Side-chain replacements in a nanobody directed at a bacterial ubiquitinyl hydrolase 1

The target is a bacterial ubiquitinyl hydrolase 1, or possibly one domain of it. The site considered here spans helices and adjoining loops and mixes hydrophobic with charged side chains. Every structure and binding effect described below is predicted by computation, not measured.

Target sequence: MRLWHSELIPFLPKSQLLAQWRELNSIFKKQDQHILINYIYEYPKEDLYCYTALVLEEMRNRHINIRTIDKMEHYFENVQPSSIYEPFKQHHDIQYLTICYFNLLEKYIRGQKDFTSDQFENLKHFYEEKKEQLN

The binder is a 116-residue nanobody with the starting sequence: QLQLVESGGGLVQAGGSMRLSCAASGSVSAPYVGWHRQAPGKQRELVAAILLDKTSYDDSVKGRFTISRDNTKNTVYLQMNSLKVEDTAVYYCARTYLGSGGKTYWGQGTQVTVSS

Here is the predicted structure of the unmutated complex.
């Protein structure tokens, strides 16, 4: 269980995007405690709300039906976001982007079935451009 | 290329009602849709917004204005009731996409003038 770097959401293969939505709903329901995600509880709930918006935006752009948001509505019932911003900005840095990219690369090399060569090339281009911008 | 087109503005008497519409030219859904306004000599300010399942309103319009969206038409509405002279402004619709650092797209604006 992990939250992919927020900037990688548009580049996820469909199975990983759907898994991210399911993992978010598990967090909404159970407030899961895992070493890879526990940092999210140190941020305002608004960060996870904005992250969820990224996932849902991408699902809708791919025309994926979203049947229910009941757990999301309950989890965020006392949250009234006044703005949209990049979630988890300190944790989702270039080092975290690199870790996430490497994990997606391993999935591609191992034959992730819905990770096409075109999708991987788009991810690779994004990562390389992002890395160069920081030089 | 995303384009936002506002319509529905014009002249109205205080106490009246008006509905603004904002149609997007693409099929891309945005998690944030909003209406902002800019009165002469003032900064652009948020009026109403939808972020996912949440709506928000500026205190000055709460109870009088209602934001809504129709995803099948890719259109956002602002219903304005009990209009006041201080509601006079150019109204802009906005859509914000969070990917790649967030991008906000603005319409050209539509003038709303409330006369006493």

Numbering is sequential along each chain and follows no antibody scheme. In the starting model, the binder's CDR1 loop lies against target Ala53, Glu57, Arg60, Asn61 and Ile84. CDR2 gathers around target Tyr49, and CDR3 reaches target Ala53, Leu54, Glu57 and Ile84. All replacements are in the binder, and each design is compared with the parent sequence, meaning the best design up to that point.

If p.Ser56Leu were made in CDR2, binding to the target would probably be compromised. The serine only grazes target Gln80, yet the leucine variant cannot be placed reliably on the target. So marginal a contact does not explain the loss, and Ser56 stays.

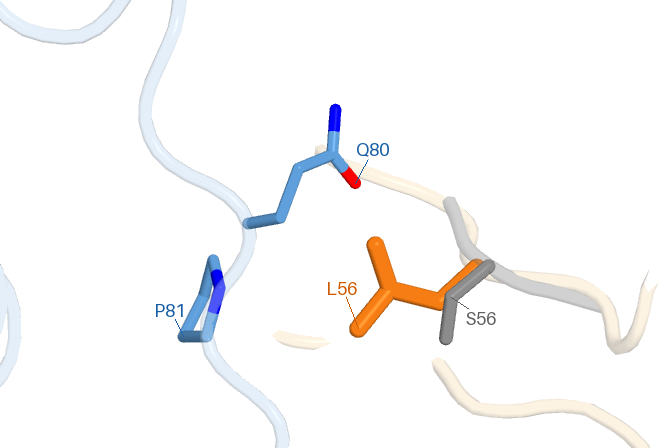
Binder p.Ser56Leu, with the old side chain in gray, the new one in orange, and target Gln80 and Pro81 in blue. Here and below, any dashes link polar atoms that lie close in one sampled model; some don't hold up in repeat predictions, and the text doesn't count them.

The variant combining p.Asp53Phe in CDR2 with p.Ser100Gly in CDR3 shows improved predicted binding. Binder Asp53 hydrogen-bonds to target Tyr49 but sits near the like charge of Glu73, whereas phenylalanine rests against target Tyr49, Met72, Glu73 and Phe76. Binder Ser100 has no stable contact, while glycine forms a backbone hydrogen bond to target Glu86. Relief of repulsion, added packing and a more pliable backbone may all contribute, though their shares cannot be separated. This design becomes the parent sequence.

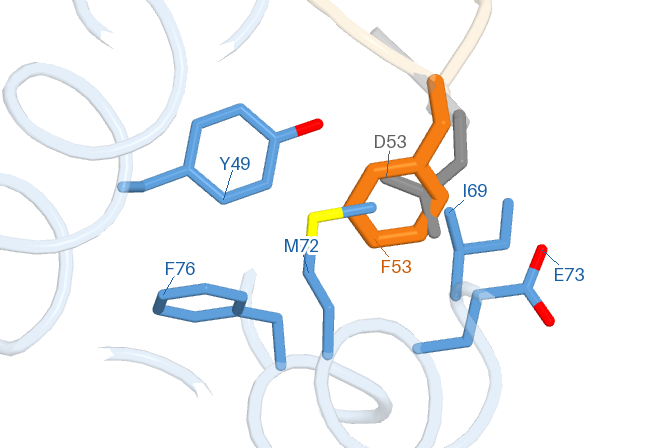
Binder p.Asp53Phe among target Tyr49, Met72, Glu73 and Phe76.

Against the target, the form carrying p.Tyr32Ile in CDR1 and p.Phe53Ile is predicted to perform worse than the parent sequence. Binder Tyr32 ordinarily leans on target Ile84, and Phe53 on the patch around target Phe76. With both rings exchanged for smaller, branched side chains, no dependable bound arrangement emerges. Lost packing at either position could be responsible, and neither replacement is kept.

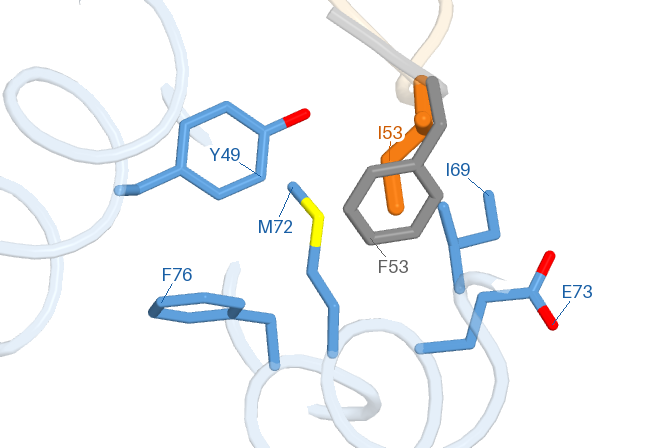
Binder p.Phe53Ile beside target Tyr49, Met72, Glu73 and Phe76.

If p.Ser56Gln were made, binding would probably be about the same. Glutamine brushes target Pro81 much as serine brushes Gln80, and a few neighbouring CDR2 contacts lapse at no evident cost. This peripheral position may accept polar side chains more readily than leucine. The parent sequence stands.

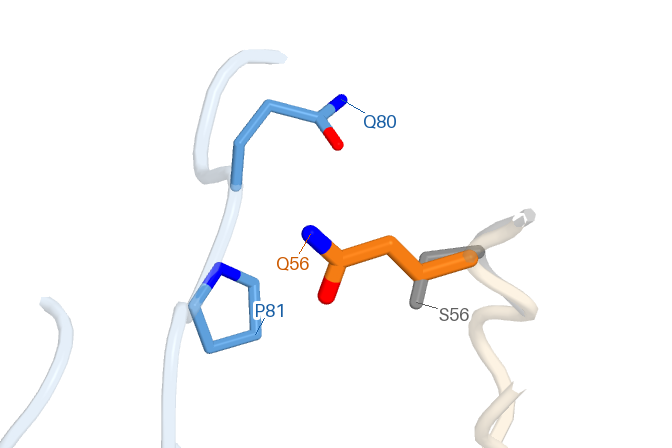
Binder p.Ser56Gln near target Gln80 and Pro81.

The p.Phe53Trp variant shows reduced predicted binding. Tryptophan meets the same target residues as phenylalanine, but binder Leu52 parts from target Thr52, and binder Lys54 loses its backbone hydrogen bond to target Tyr49. The larger ring seems to fit only at the expense of its neighbours, and Phe53 is retained.

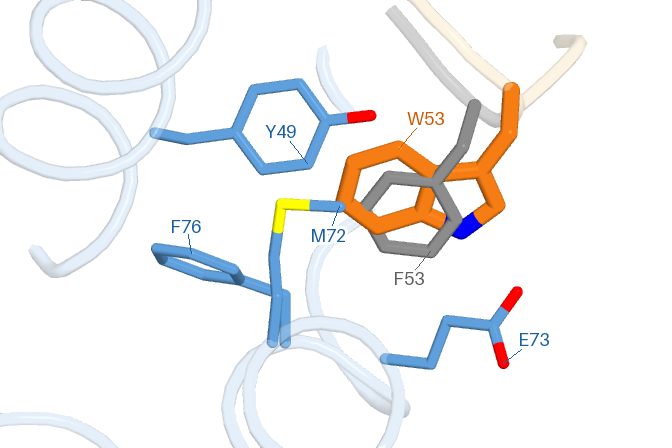
Binder p.Phe53Trp with target Tyr49, Met72, Glu73 and Phe76.

Against the target, the form with p.Leu51Tyr and p.Lys54Val, both in CDR2, is expected to perform far worse than the parent sequence. Binder Leu51 nestles against target Tyr49, Pro81 and Ile84, while binder Lys54 hydrogen-bonds to the target backbone at Phe76, Glu77 and Val79. The variant yields no trustworthy complex. Tyrosine may crowd the leucine's space, and valine cannot supply lysine's side-chain hydrogen bonds, so either could account for the result. Both are discarded.

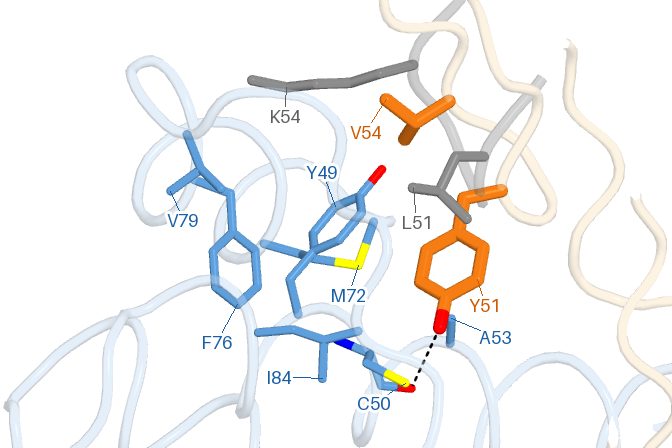
Binder p.Leu51Tyr and p.Lys54Val with target Tyr49, Phe76, Val79 and Ile84.

If p.Phe53Asp were made together with p.Leu98Tyr in CDR3, binding would probably be severely compromised. The first returns an acid to the position beside target Glu73. The second puts a larger, more polar side chain where leucine contacts target Leu54, Ile84 and Tyr85. Repulsion and crowding are both plausible, but the modelled complex is too uncertain to distinguish them, and the parent sequence is unchanged.

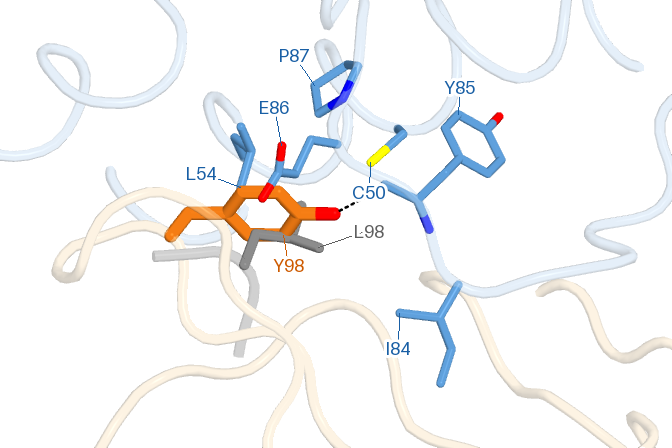
Binder p.Leu98Tyr among target Cys50, Leu54, Ile84 and Tyr85.

The p.Ser29Pro variant, altered in CDR1, shows improved computed binding. Serine hydrogen-bonds to target Glu57 and, through the backbone, to Asn61. Proline instead rests against Glu57, and binder Leu52 gains contact with target Met72. Since the design improves despite losing hydrogen bonds, the ring may help by holding the loop in a suitable shape. Pro29 is carried forward.

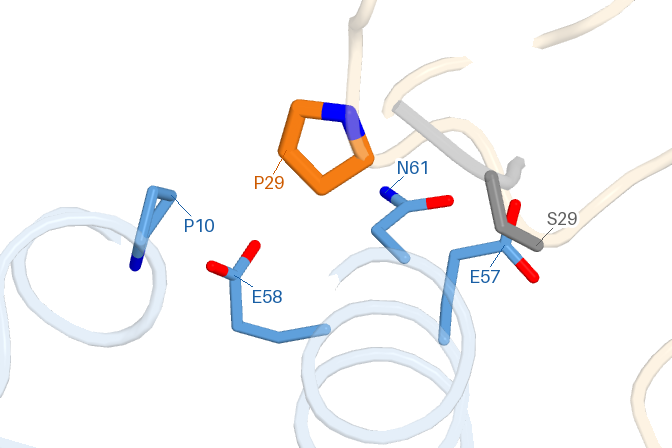
Binder p.Ser29Pro near target Pro10, Glu57, Glu58 and Asn61, with the old binder superimposed on the new pose.

Against the target, the p.Ala30Lys form is predicted to perform far worse than the parent sequence. This CDR1 alanine only skims target Glu57, and although lysine might seem a natural partner for that acid, the variant finds no reliable placement. The position may lack room for a long side chain, though the contacts do not establish this. Ala30 remains.

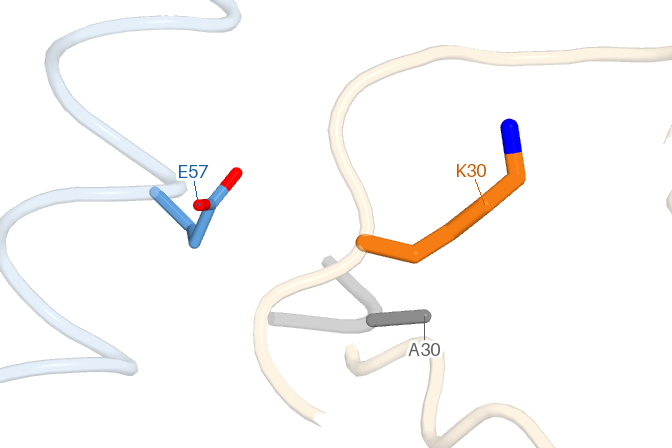
Binder p.Ala30Lys beside target Glu57.

If p.Lys54Tyr were made, binding would probably be greatly weakened. The binder's lysine lies along target Tyr49 and Val79 and hydrogen-bonds to the backbone of target Phe76, Glu77 and Val79. With tyrosine, no credible complex is obtained. A flexible chain ending in an ammonium group can serve several backbone carbonyls at once, which a rigid phenol presumably cannot. Lys54 is kept.

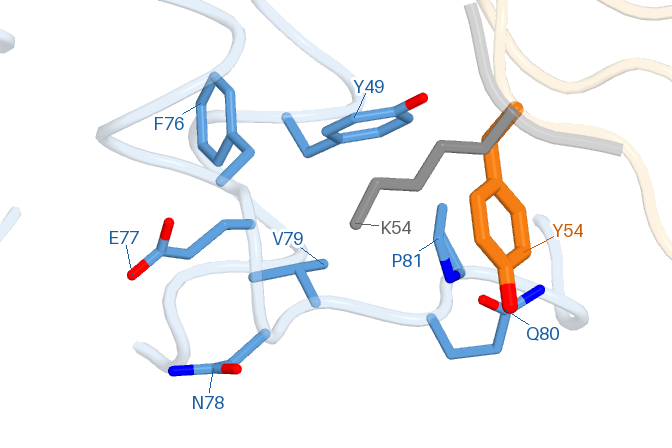
Binder p.Lys54Tyr with target Tyr49 and Phe76 to Pro81, the variant superimposed on the earlier design's pose.

The p.Phe53Ile variant, now made alone, shows greatly reduced predicted binding. Isoleucine still touches target Tyr49, Met72 and Glu73 but no longer reaches Phe76, and a salt bridge between binder framework Arg69 and target Glu57 disappears. Hydrophobicity alone appears insufficient here, with the reach and flat face of the phenyl ring also mattering. The replacement is dropped.

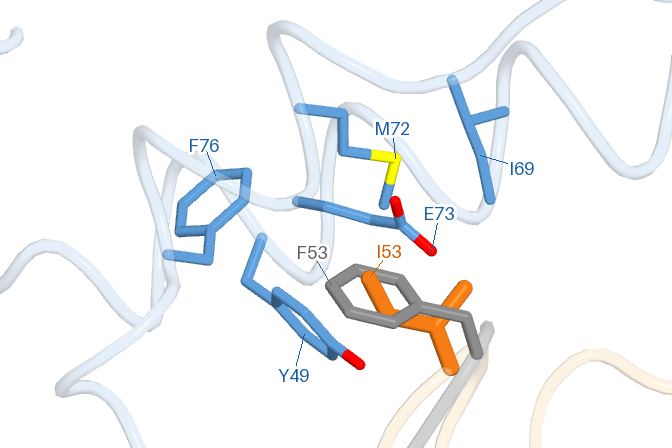
Binder p.Phe53Ile among target Tyr49, Ile69, Met72, Glu73 and Phe76.

Against the target, the form pairing p.Leu52Val in CDR2 with p.Gly100Leu is expected to perform far worse than the parent sequence. Binder Leu52 spans target Tyr49, Thr52, Ala53, Leu56 and Met72, while Gly100 at this stage only grazes target Glu7. The variant cannot be positioned with confidence. Valine may be too short for that helical surface, or leucine may hinder a CDR3 conformation open to glycine. Neither is adopted.

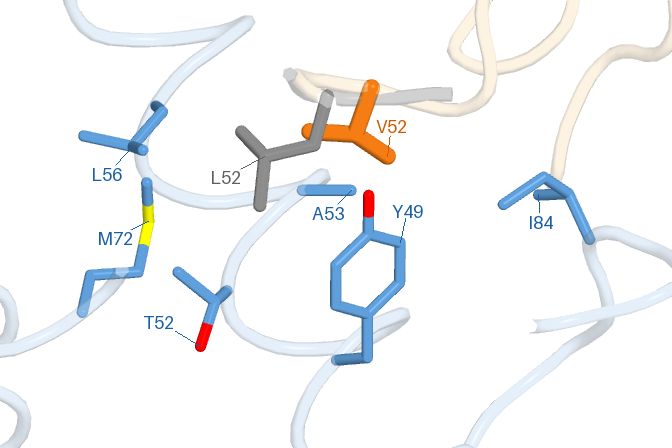
Binder p.Leu52Val with target Tyr49, Thr52, Ala53, Leu56 and Met72.

If p.Phe53Lys were made, binding would probably be severely impaired. Lysine gives up all the ring's contacts and touches target Ile69 instead, without forming a salt bridge to Glu73. Binder Lys54 also loses its backbone hydrogen bond to target Tyr49. The patch seems to reward aromatic packing over a complementary charge, and Phe53 stays.

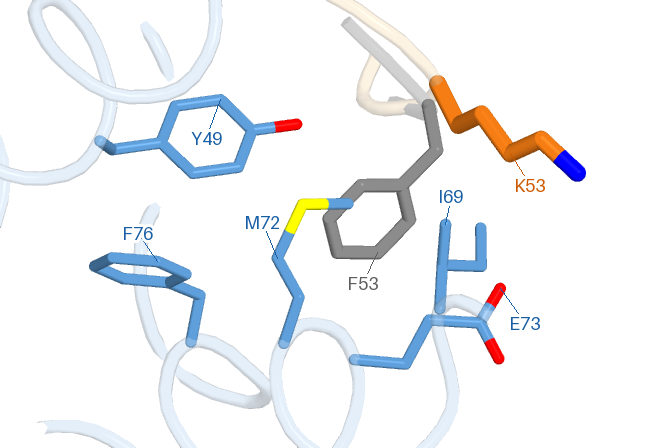
Binder p.Phe53Lys near target Tyr49, Ile69, Met72, Glu73 and Phe76.

The p.Val33Lys variant, altered in CDR1, shows greatly improved predicted binding. Valine makes no lasting contact, whereas lysine forms a salt bridge with target Glu57, which ceases to pair with binder Arg69. The new bridge apparently outweighs both the nearby positive charge of target Arg60 and the loss of packing by binder Tyr32 on target Ile84 and binder Leu51 on target Pro81. This design becomes the parent sequence.

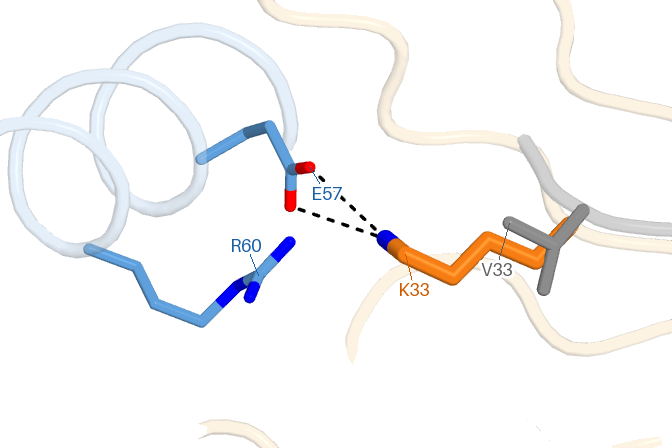
Binder p.Val33Lys beside target Glu57 and Arg60.

Against the target, the form with p.Tyr32Leu in CDR1 and p.Gly99Ala in CDR3 is predicted to perform better than the parent sequence. Binder Tyr32 by now has no steady partner, and leucine restores contact with target Ile84. Binder Gly99 merely brushes target Glu86, whereas alanine sits against target Ser6. Binder Leu98 also regains target Ile84, and binder Gly100 its hydrogen bond to target Glu86, although some packing is lost elsewhere. A closer nonpolar fit is a likely reason, but neither replacement can be credited alone. Both are carried forward.

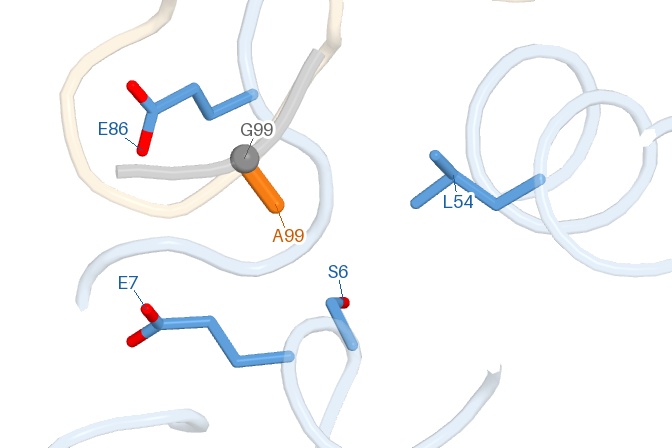
Binder p.Gly99Ala among target Ser6, Glu7, Leu54 and Glu86.

If p.Ala99Lys were made, binding would probably be much weaker. The contact with target Ser6 vanishes, lysine only skims target Tyr85 and Glu86, and binder Leu98 separates from target Ile84. The long side chain may unseat this part of CDR3 without gaining a salt bridge in return. Ala99 is retained.

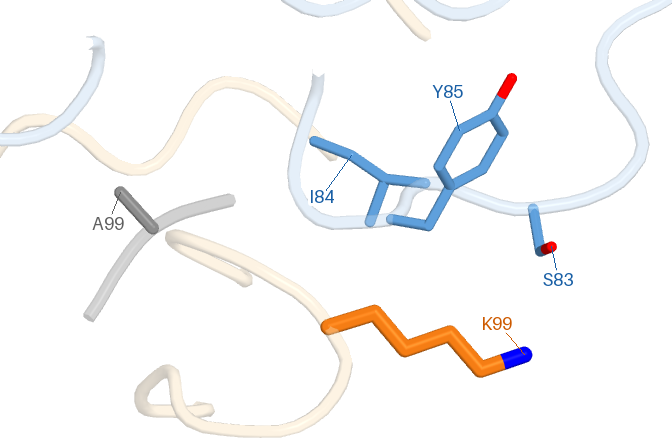
Binder p.Ala99Lys near target Ser83, Ile84 and Tyr85, with the old binder superimposed on the new pose.

The p.Leu98Ile variant shows essentially unchanged predicted binding. Both isomers touch target Cys50, and isoleucine exchanges target Ile84 for Leu54. One hydrophobic contact seems to compensate for the other, and the parent sequence keeps its leucine.

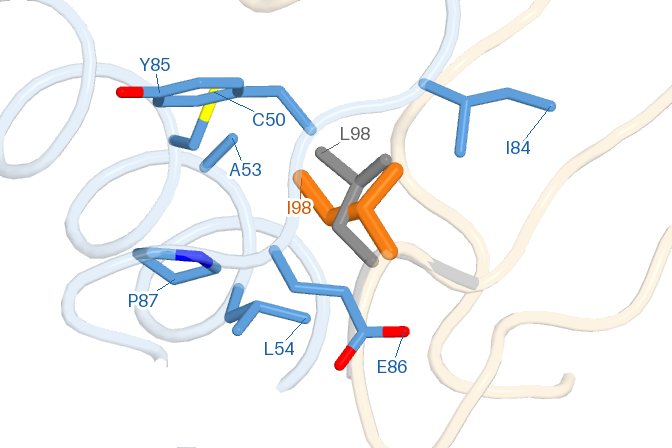
Binder p.Leu98Ile with target Cys50, Leu54 and Ile84.

The best design overall carries p.Ser29Pro, p.Tyr32Leu, p.Val33Lys, p.Asp53Phe, p.Gly99Ala and p.Ser100Gly. Its predicted binding is far better than that of the starting design, and its interface is modelled with confidence.

Its sequence is: QLQLVESGGGLVQAGGSMRLSCAASGSVPAPLKGWHRQAPGKQRELVAAILLFKTSYDDSVKGRFTISRDNTKNTVYLQMNSLKVEDTAVYYCARTYLAGGGKTYWGQGTQVTVSS

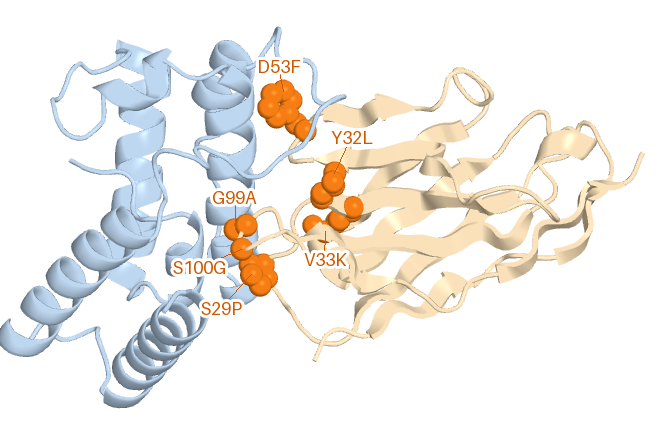
The whole complex, with the target in pale blue, the binder in pale orange and side chains that differ from the start as orange spheres.

The predictions favor a binder whose CDR2 fits closely around target Tyr49. Binder position 53 does best with phenylalanine, which reaches target Met72 and Phe76, while isoleucine, tryptophan and lysine each fare worse. Position 54 favors lysine, which bonds to the target backbone at Phe76, Glu77 and Val79. The binder's leucines at 51 and 52 cover the adjacent hydrophobic surface, although the evidence for them comes only from contacts and paired replacements.

In CDR1, the predictions favor lysine at 33 as the partner of target Glu57, with proline at 29 and alanine at 30. Leucine at 32, against target Ile84, is favored jointly with alanine at 99. CDR3 accepts either leucine or isoleucine at 98, followed by small residues that let its backbone approach target Glu86. The models argue against leucine at binder position 56, tyrosine at 54, and lysine at 30, 53 or 99. A nearby target acid is thus insufficient reason to add a positive charge, since among these designs an added lysine helps only where it forms a salt bridge in the model.